Designing a minibinder against cytochrome c

The target is cytochrome c from Pseudomonadota: MKTIGLAVLASAALIACGDPPVSAPMSASLTQGATLYAAQCASCHGAKGEGQPDWRERKPDGRLPAPPHDASGHTWHHPMEMLVQMTRDGLVPPLAPEGYQSDMPAFGHILSDDEIRAVLAYIESQWPDEVKRMRAERFKPQTSGR

The starting design is a 72-residue minibinder: QFEGLSDEEREKIIRRLIKKVKNYPEDPDGGSPVDYNLDFVELLKVSSFSEEEKQKFRKEFNELYILNVLQI

A model of the two together, with the target as the first chain:
Amino acid sequence: MKTIGLAVLASAALIACGDPPVSAPMSASLTQGATLYAAQCASCHGAKGEGQPDWRERKPDGRLPAPPHDASGHTWHHPMEMLVQMTRDGLVPPLAPEGYQSDMPAFGHILSDDEIRAVLAYIESQWPDEVKRMRAERFKPQTSGR
Amino acid sequence: QFEGLSDEEREKIIRRLIKKVKNYPEDPDGGSPVDYNLDFVELLKVSSFSEEEKQKFRKEFNELYILNVLQI
């Protein structure tokens, strides 16, 4: 009777090459946007885009608080190019009426156009799919039959 | 563009713009709402409205535009 003394414990440890998340990691642009949001936006608009308390009410100085960037705010109501303009130039004429006062800075002297777009893409990426769908329908070209 | 209109026609357009900013974003027209403010400013610029009338239009339009469109 042949005794088989073979210690072939080839534990084929399959090295899991993937990260725990099922979804793909954020693009380099979205990662940049998230970093810039935390550095430049979160102190006023909130780390989760929740905005300031009572953001619909004027402060004692007559200025409006920073609104949410999430689904409860106005941000997703605007076309992307308007959001770029607001962020780059701040809320000044011709975007705003003469004499309008806002605490929202003009970021064009701090951020490049690509960095501004990265921040806005990050904000957009945080919106629920329902908001993204409503936004796409809102900015759909109008049909001539109306 | 608005220079060929009467002030009566200009007022009708101003009232329409006020309604658009009052109801924003419920009334999309495929353009940027910055155009509402640009058109409003141009309508007043080319008009013969008195300064008192212009100030009444500015007060109504600017408040609605700020609260409903501009706050970000």

The target's site combines a histidine cluster (His74, His77, His78), a largely nonpolar stretch (Met82, Met86, Leu91, Pro94 to Tyr100), a loop running from Trp55 past Arg58 to Pro67, and a helix bearing Arg138. All structures and binding effects here are computed, not measured. Each trial mutates the parent sequence, the best binder so far, and is compared with it.

1. What does V34M + V69T, in the binder's second and third helices, do? Predicted affinity is essentially unchanged, and the parent sequence stays. Like the valine, Met34 rests against target Met82 and Leu95. Position 69 hydrogen-bonds to target His78 through its backbone, which threonine can do equally well.

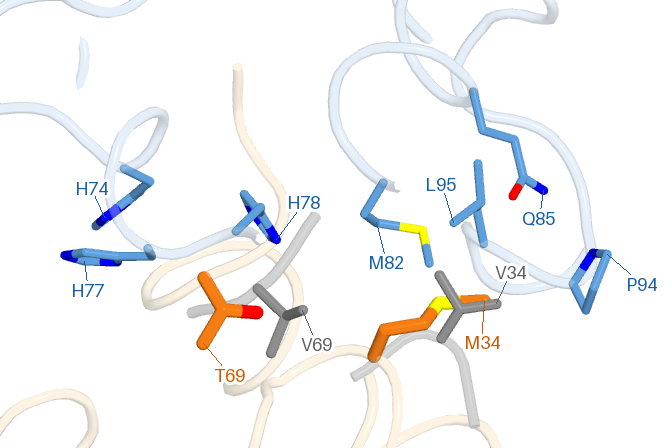
V34M + V69T near target His78, Met82 and Leu95, with old side chains gray, new ones orange and target residues blue. In every panel, a dashed line is a polar contact in that particular model; the description keeps to bonds found in a majority of the models.

2. How does Y65E, in the third helix, fare? Predicted affinity falls sharply, so it is discarded. Binder Tyr65 hydrogen-bonds to the backbone of target Leu95 and lies against Pro97. Glutamate makes no lasting contact and the binder shifts, perhaps because a charge is poorly accommodated beside this nonpolar loop.

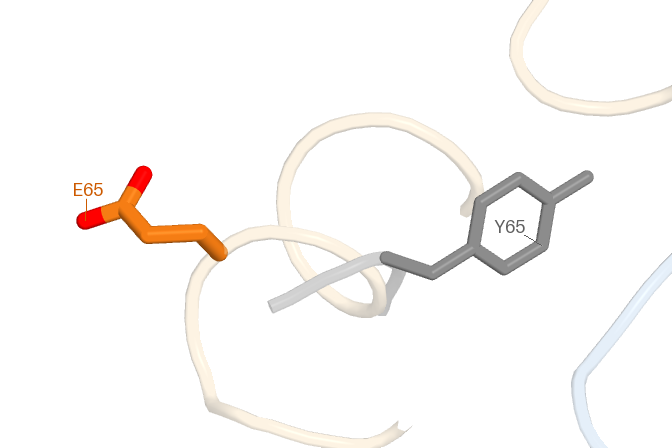
Y65E, with the parent binder overlaid on the new pose.

3. What follows from L70R, near the end of that helix? It is predicted to be severely damaging and is dropped. Binder Leu70 nestles among target Leu91, Leu95, Ala96 and Tyr100. The arginine variant cannot be placed reliably, plausibly because a long, charged side chain suits this hydrophobic patch badly.

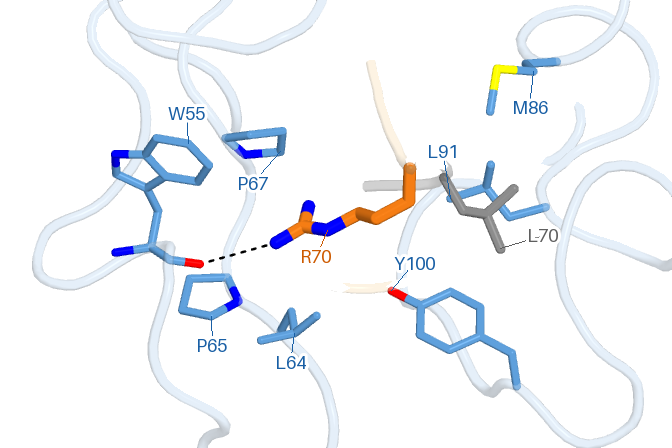
L70R near target Leu64, Met86, Leu91 and Tyr100.

4. What about P28D, in the loop after the first helix? It is predicted to be tolerated, without gain, and is not kept. The binder's proline leans on target Arg138. Aspartate only grazes that residue, so their opposite charges yield no salt bridge.

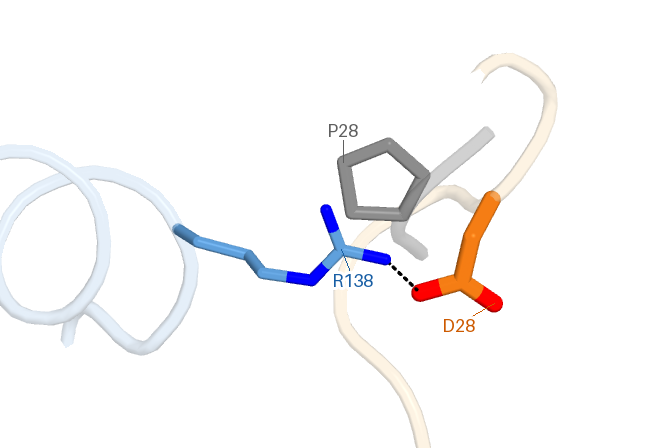
P28D beside target Arg138.

5. What is the effect of Q71E, in the binder's tail? Predicted affinity holds level, leaving the parent sequence in place. Binder Gln71 hydrogen-bonds to the backbone of target Trp55 and Pro65 and touches Trp55, Leu64 and Pro67. Glutamate lacks the amide's hydrogen donor, but keeps the Leu64 contact and hydrogen-bonds to target Tyr100, apparently an even trade.

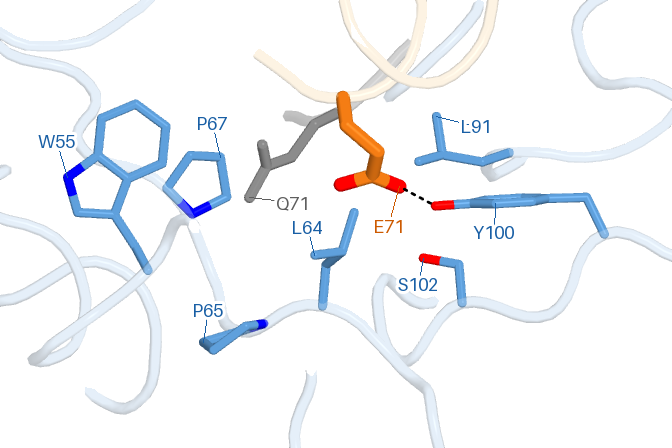
Q71E among target Trp55, Leu64, Pro65 and Tyr100.

6. How does the third helix respond to Y65W + L70H? The pair is predicted to weaken binding and is set aside. Binder Trp65 spreads over target Met86 and Leu95 to Pro97, but loses the hydrogen bond to Leu95. The more polar His70 leaves the leucine's patch for target Leu64. Either change could be responsible.

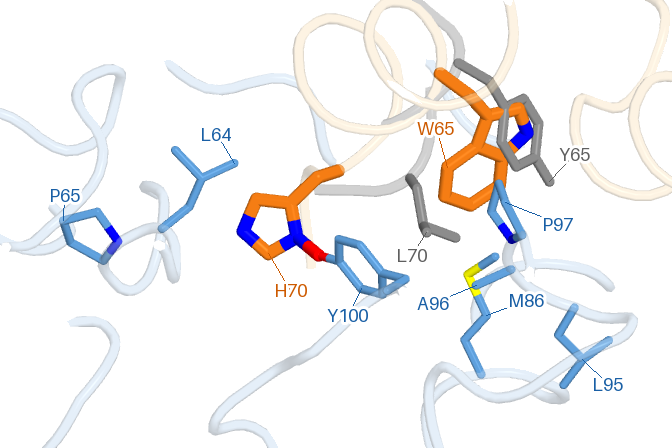
Y65W + L70H near target Leu64, Met86, Leu95 and Pro97.

7. What happens with V41L, in the second helix? Predicted affinity barely moves, and valine stays. Neither side chain makes sustained contact with the target, so the extra carbon seems to have nothing to engage.

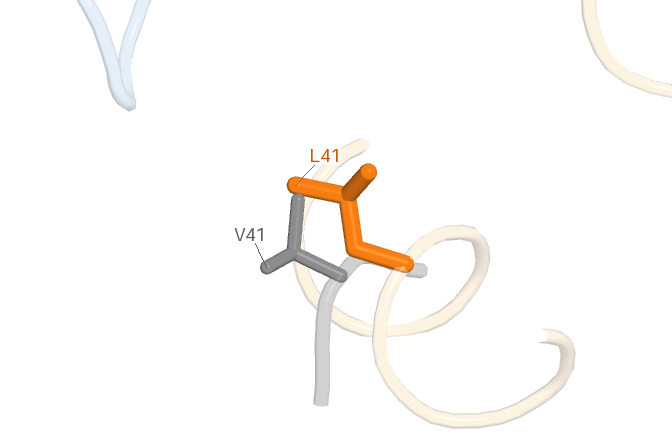
V41L, with no target residue close enough to draw.

8. What does Y65Q do in the third helix? It is predicted to be tolerated, though it is not adopted. Binder Gln65 gives up the contact with target Pro97 but retains the hydrogen bond to the Leu95 backbone. Since similarly sized glutamate fares much worse, a neutral hydrogen donor appears to matter more here than an aromatic ring.

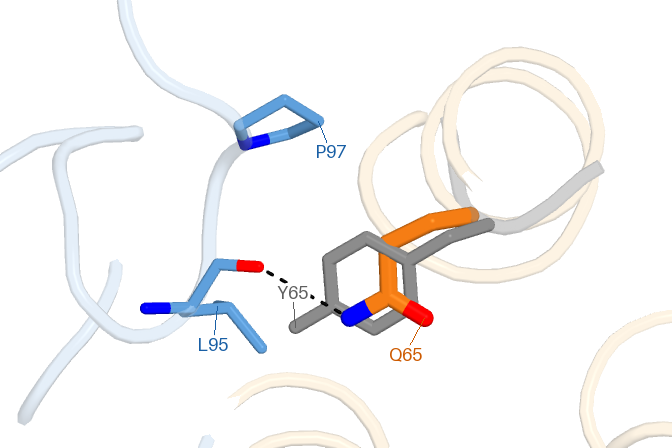
Y65Q beside target Leu95 and Pro97.

9. How does P28N + L67R, in the loop and third helix, fare? Predicted affinity rises, and this becomes the parent sequence. Binder Asn28 trades the proline's contact with target Arg138 for a glancing one with Phe139. Where leucine touched target Leu64, Arg67 hydrogen-bonds to the backbone of target Arg56 and, through its own backbone, to His74. These bonds may outweigh repulsion from nearby target Arg58, though neither mutation is tested alone.

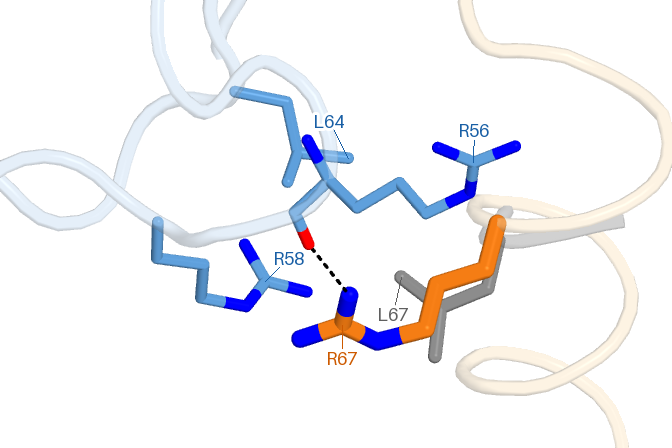
L67R near target Arg56, Arg58 and Leu64.

10. What follows from P25L, at the end of the first helix? It is predicted to strengthen binding and is carried forward. The binder's proline sits against target His77 and Arg138, whereas leucine covers His74 and His77 and makes a backbone hydrogen bond to His77. Binder Tyr24 and Asn28 now engage target Arg138. The longer side chain and a backbone freed from proline's ring may both contribute.

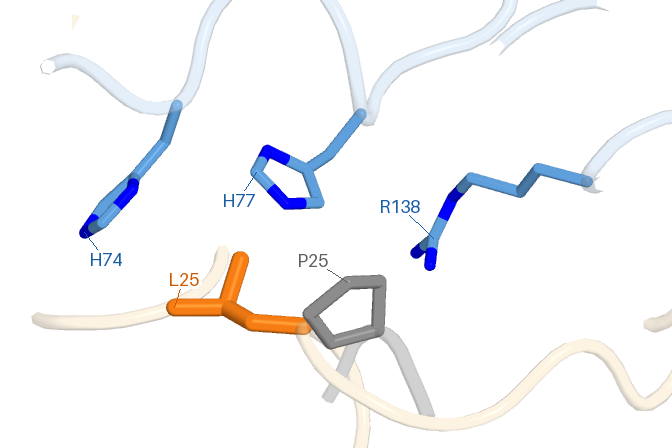
P25L beside target His74, His77 and Arg138.

11. What about E63P + Q71K, in the third helix and tail? Predicted affinity decreases steeply, and both are discarded. The binder adopts a different pose, losing the salt bridge from its Glu63 to target Arg58. Its Pro63 touches target Pro97, while Lys71 retains none of the glutamine's contacts. Proline may distort the helix, and lysine may be repelled by the arginine-bearing loop, but their effects cannot be separated.

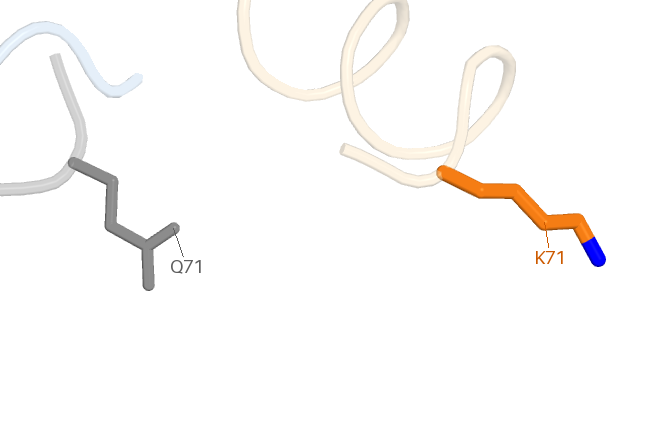
Q71K, with the parent binder overlaid on the new pose.

12. What is the effect of Y24Q + Q71D, in the first helix and tail? The combination is predicted to impair binding and is dropped. Binder Gln24 contacts target His77 but loses the tyrosine's hold on His78 and Arg138. Binder Asp71 swaps hydrogen bonds to the target's Trp55 and Pro65 backbone for one to Tyr100. Glutamate makes that swap harmlessly, which points tentatively to position 24, although aspartate's shorter reach could also matter.

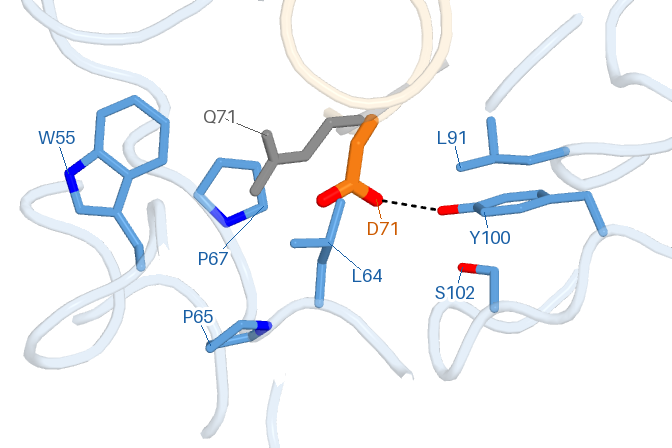
Q71D among target Trp55, Leu64, Pro67 and Tyr100.

13. How does the binder's loop respond to D27E + G30M? Predicted affinity falls a long way, so the parent sequence stands. Binder Asp27 has a backbone hydrogen bond to target Arg138, and Gly30 brushes target Gln142. Neither replacement keeps steady contact, and binder Tyr24 loses its hydrogen bonds to target His77 and His78. Removing flexible glycine may reshape the loop, though the glutamate could share responsibility.

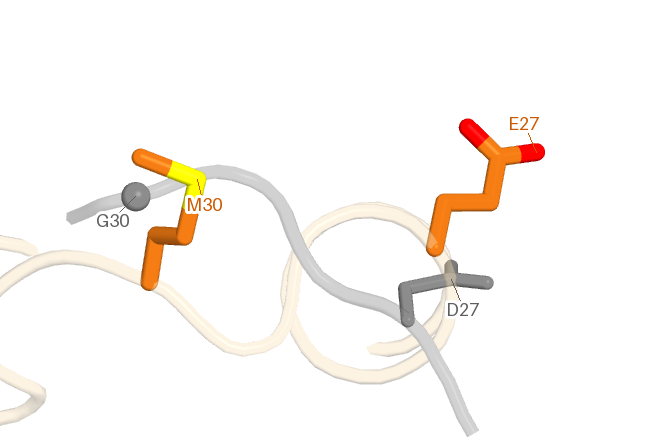
D27E + G30M, with no target residue close enough to draw.

14. What happens with N37D, in the second helix? Predicted affinity stays about the same, and asparagine remains. Aspartate cannot donate the hydrogen bond that binder Asn37 makes to the backbone carbonyl of target Pro94, and binder Leu38 also loses contact with Pro94. These interactions seem to contribute little.

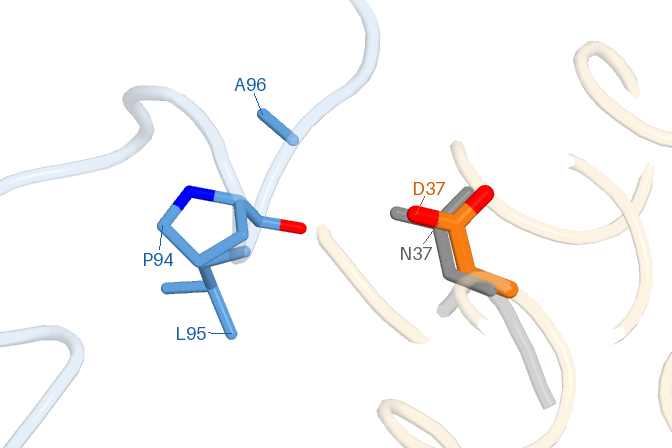
N37D near target Pro94, Leu95 and Ala96.

15. What does L25M do in the first helix? It is predicted to be tolerated, and the parent sequence is retained. Methionine covers target His74 and His77 as leucine does, but without the backbone hydrogen bond to His77. That suggests nonpolar packing is this position's main contribution.

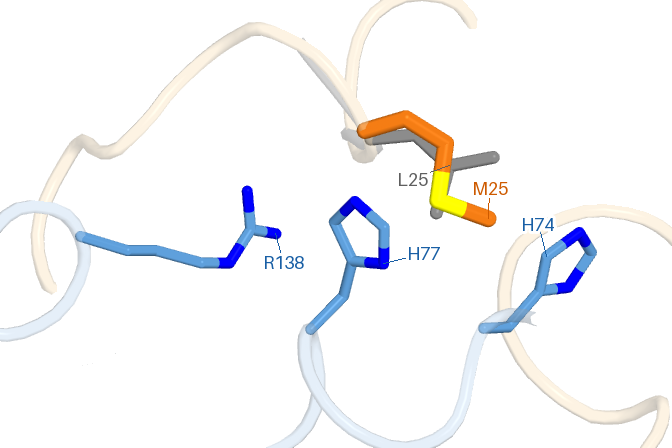
L25M beside target His74, His77 and Arg138.

16. How does L25A + R67Q, in the first and third helices, fare? Predicted affinity decreases, and neither is kept. Binder Ala25 makes a backbone hydrogen bond to target Arg138 but no longer covers His74 and His77. Binder Gln67 removes the like charge near target Arg58, yet loses the hydrogen bond to Arg56. Either loss could explain the decline.

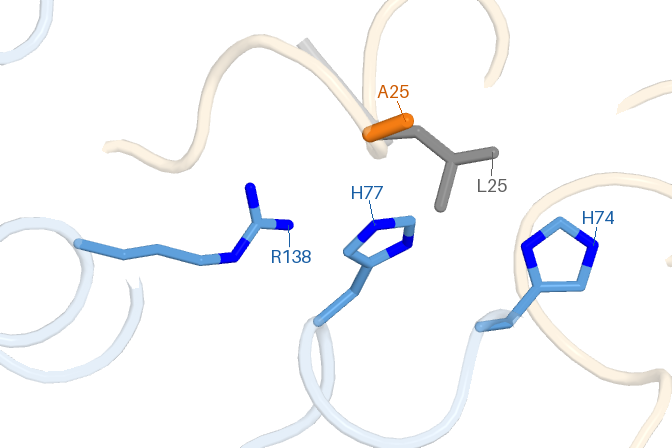
L25A near target His74, His77 and Arg138.

17. What follows from L25F + E63Y, in the same helices? They are predicted to weaken binding and are set aside. Binder Phe25 still covers target His74 and His77, with its backbone hydrogen bond moving to Arg138. Binder Tyr63 makes no lasting contact, forfeiting the salt bridge to target Arg58. That is the likelier cause, though phenylalanine's bulk is not tested separately.

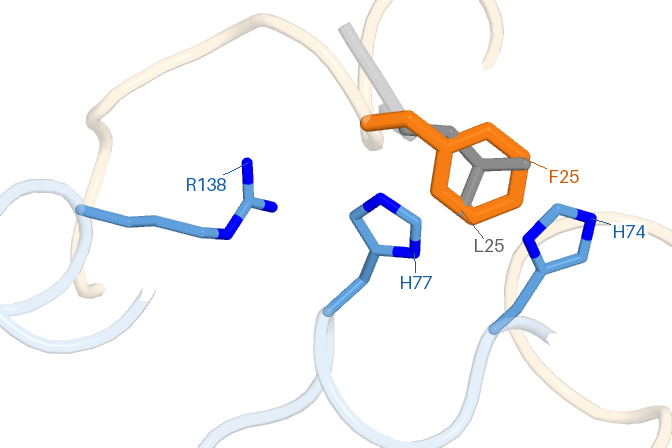
L25F beside target His74, His77 and Arg138.

18. What about D27A + I66E, in the loop and third helix? Predicted affinity increases, making this the parent sequence. Binder Ala27 loses the backbone hydrogen bond to target Arg138 and only skims it. Binder Glu66 preserves the isoleucine's contact with target Tyr100 and joins binder Glu63 in salt-bridging target Arg58. This charge pairing plausibly drives the gain, although alanine may contribute.

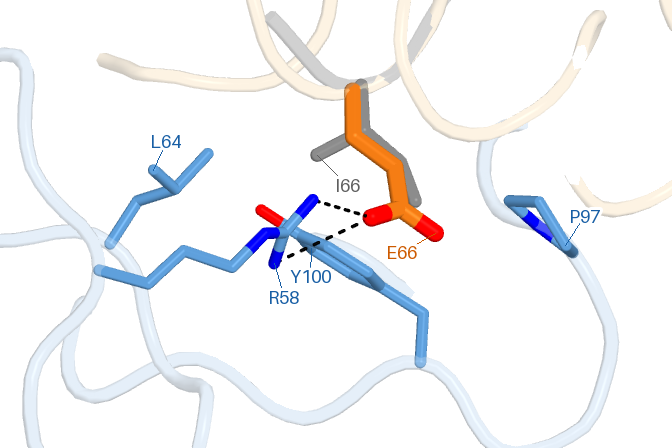
I66E among target Arg58, Leu64, Pro97 and Tyr100.

19. What is the effect of L38M + E66V, in the second and third helices? The pair is predicted to impair binding and is dropped. Binder Met38 settles against target Pro94, which leucine hardly reaches. Binder Val66 touches target Pro97 and Tyr100 but cannot form a salt bridge with Arg58. The added nonpolar contact apparently fails to replace that bridge, though both mutations may play a part.

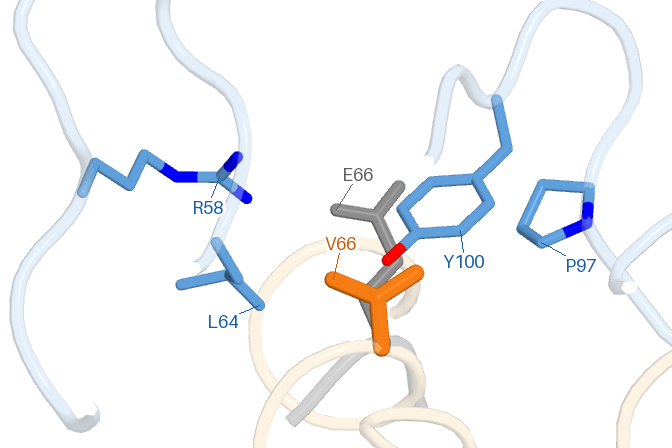
E66V among target Arg58, Leu64, Pro97 and Tyr100.

The best design comes from trial 18 and carries P25L + D27A + P28N + I66E + L67R. Its interface is modelled with confidence, and its predicted affinity is far above that of the starting design.

Its sequence is: QFEGLSDEEREKIIRRLIKKVKNYLEANDGGSPVDYNLDFVELLKVSSFSEEEKQKFRKEFNELYERNVLQI

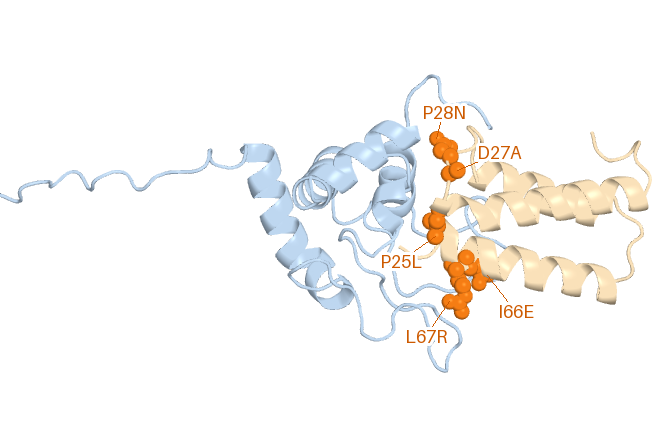
The final complex, with the target pale blue, the binder pale orange and side chains that differ from the start as orange spheres.

For this target, the predictions favor nonpolar packing flanked by well-placed polar groups. Binder position 70 is best left as leucine against target Leu95, Ala96 and Tyr100, and position 65 as a neutral hydrogen donor, tyrosine or glutamine, for the Leu95 backbone. At the target's histidines, the favored pairing is binder Tyr24 with leucine or methionine at 25. Target Arg58 appears to suit glutamates at binder positions 63 and 66, while binder Arg67 reaches the backbone of target Arg56, although the evidence for these three comes from paired mutations. Binder position 71 accepts glutamine or glutamate, and the substitutions tried at 34, 37, 41 and 69 make little difference.

The predictions argue most directly against glutamate at binder position 65 and arginine at 70. Less certainly, they also disfavor removing the salt bridges to target Arg58, shrinking the binder's side chains at 24 or 25, placing lysine at 71, or putting bulkier residues at 27 and 30 in its loop.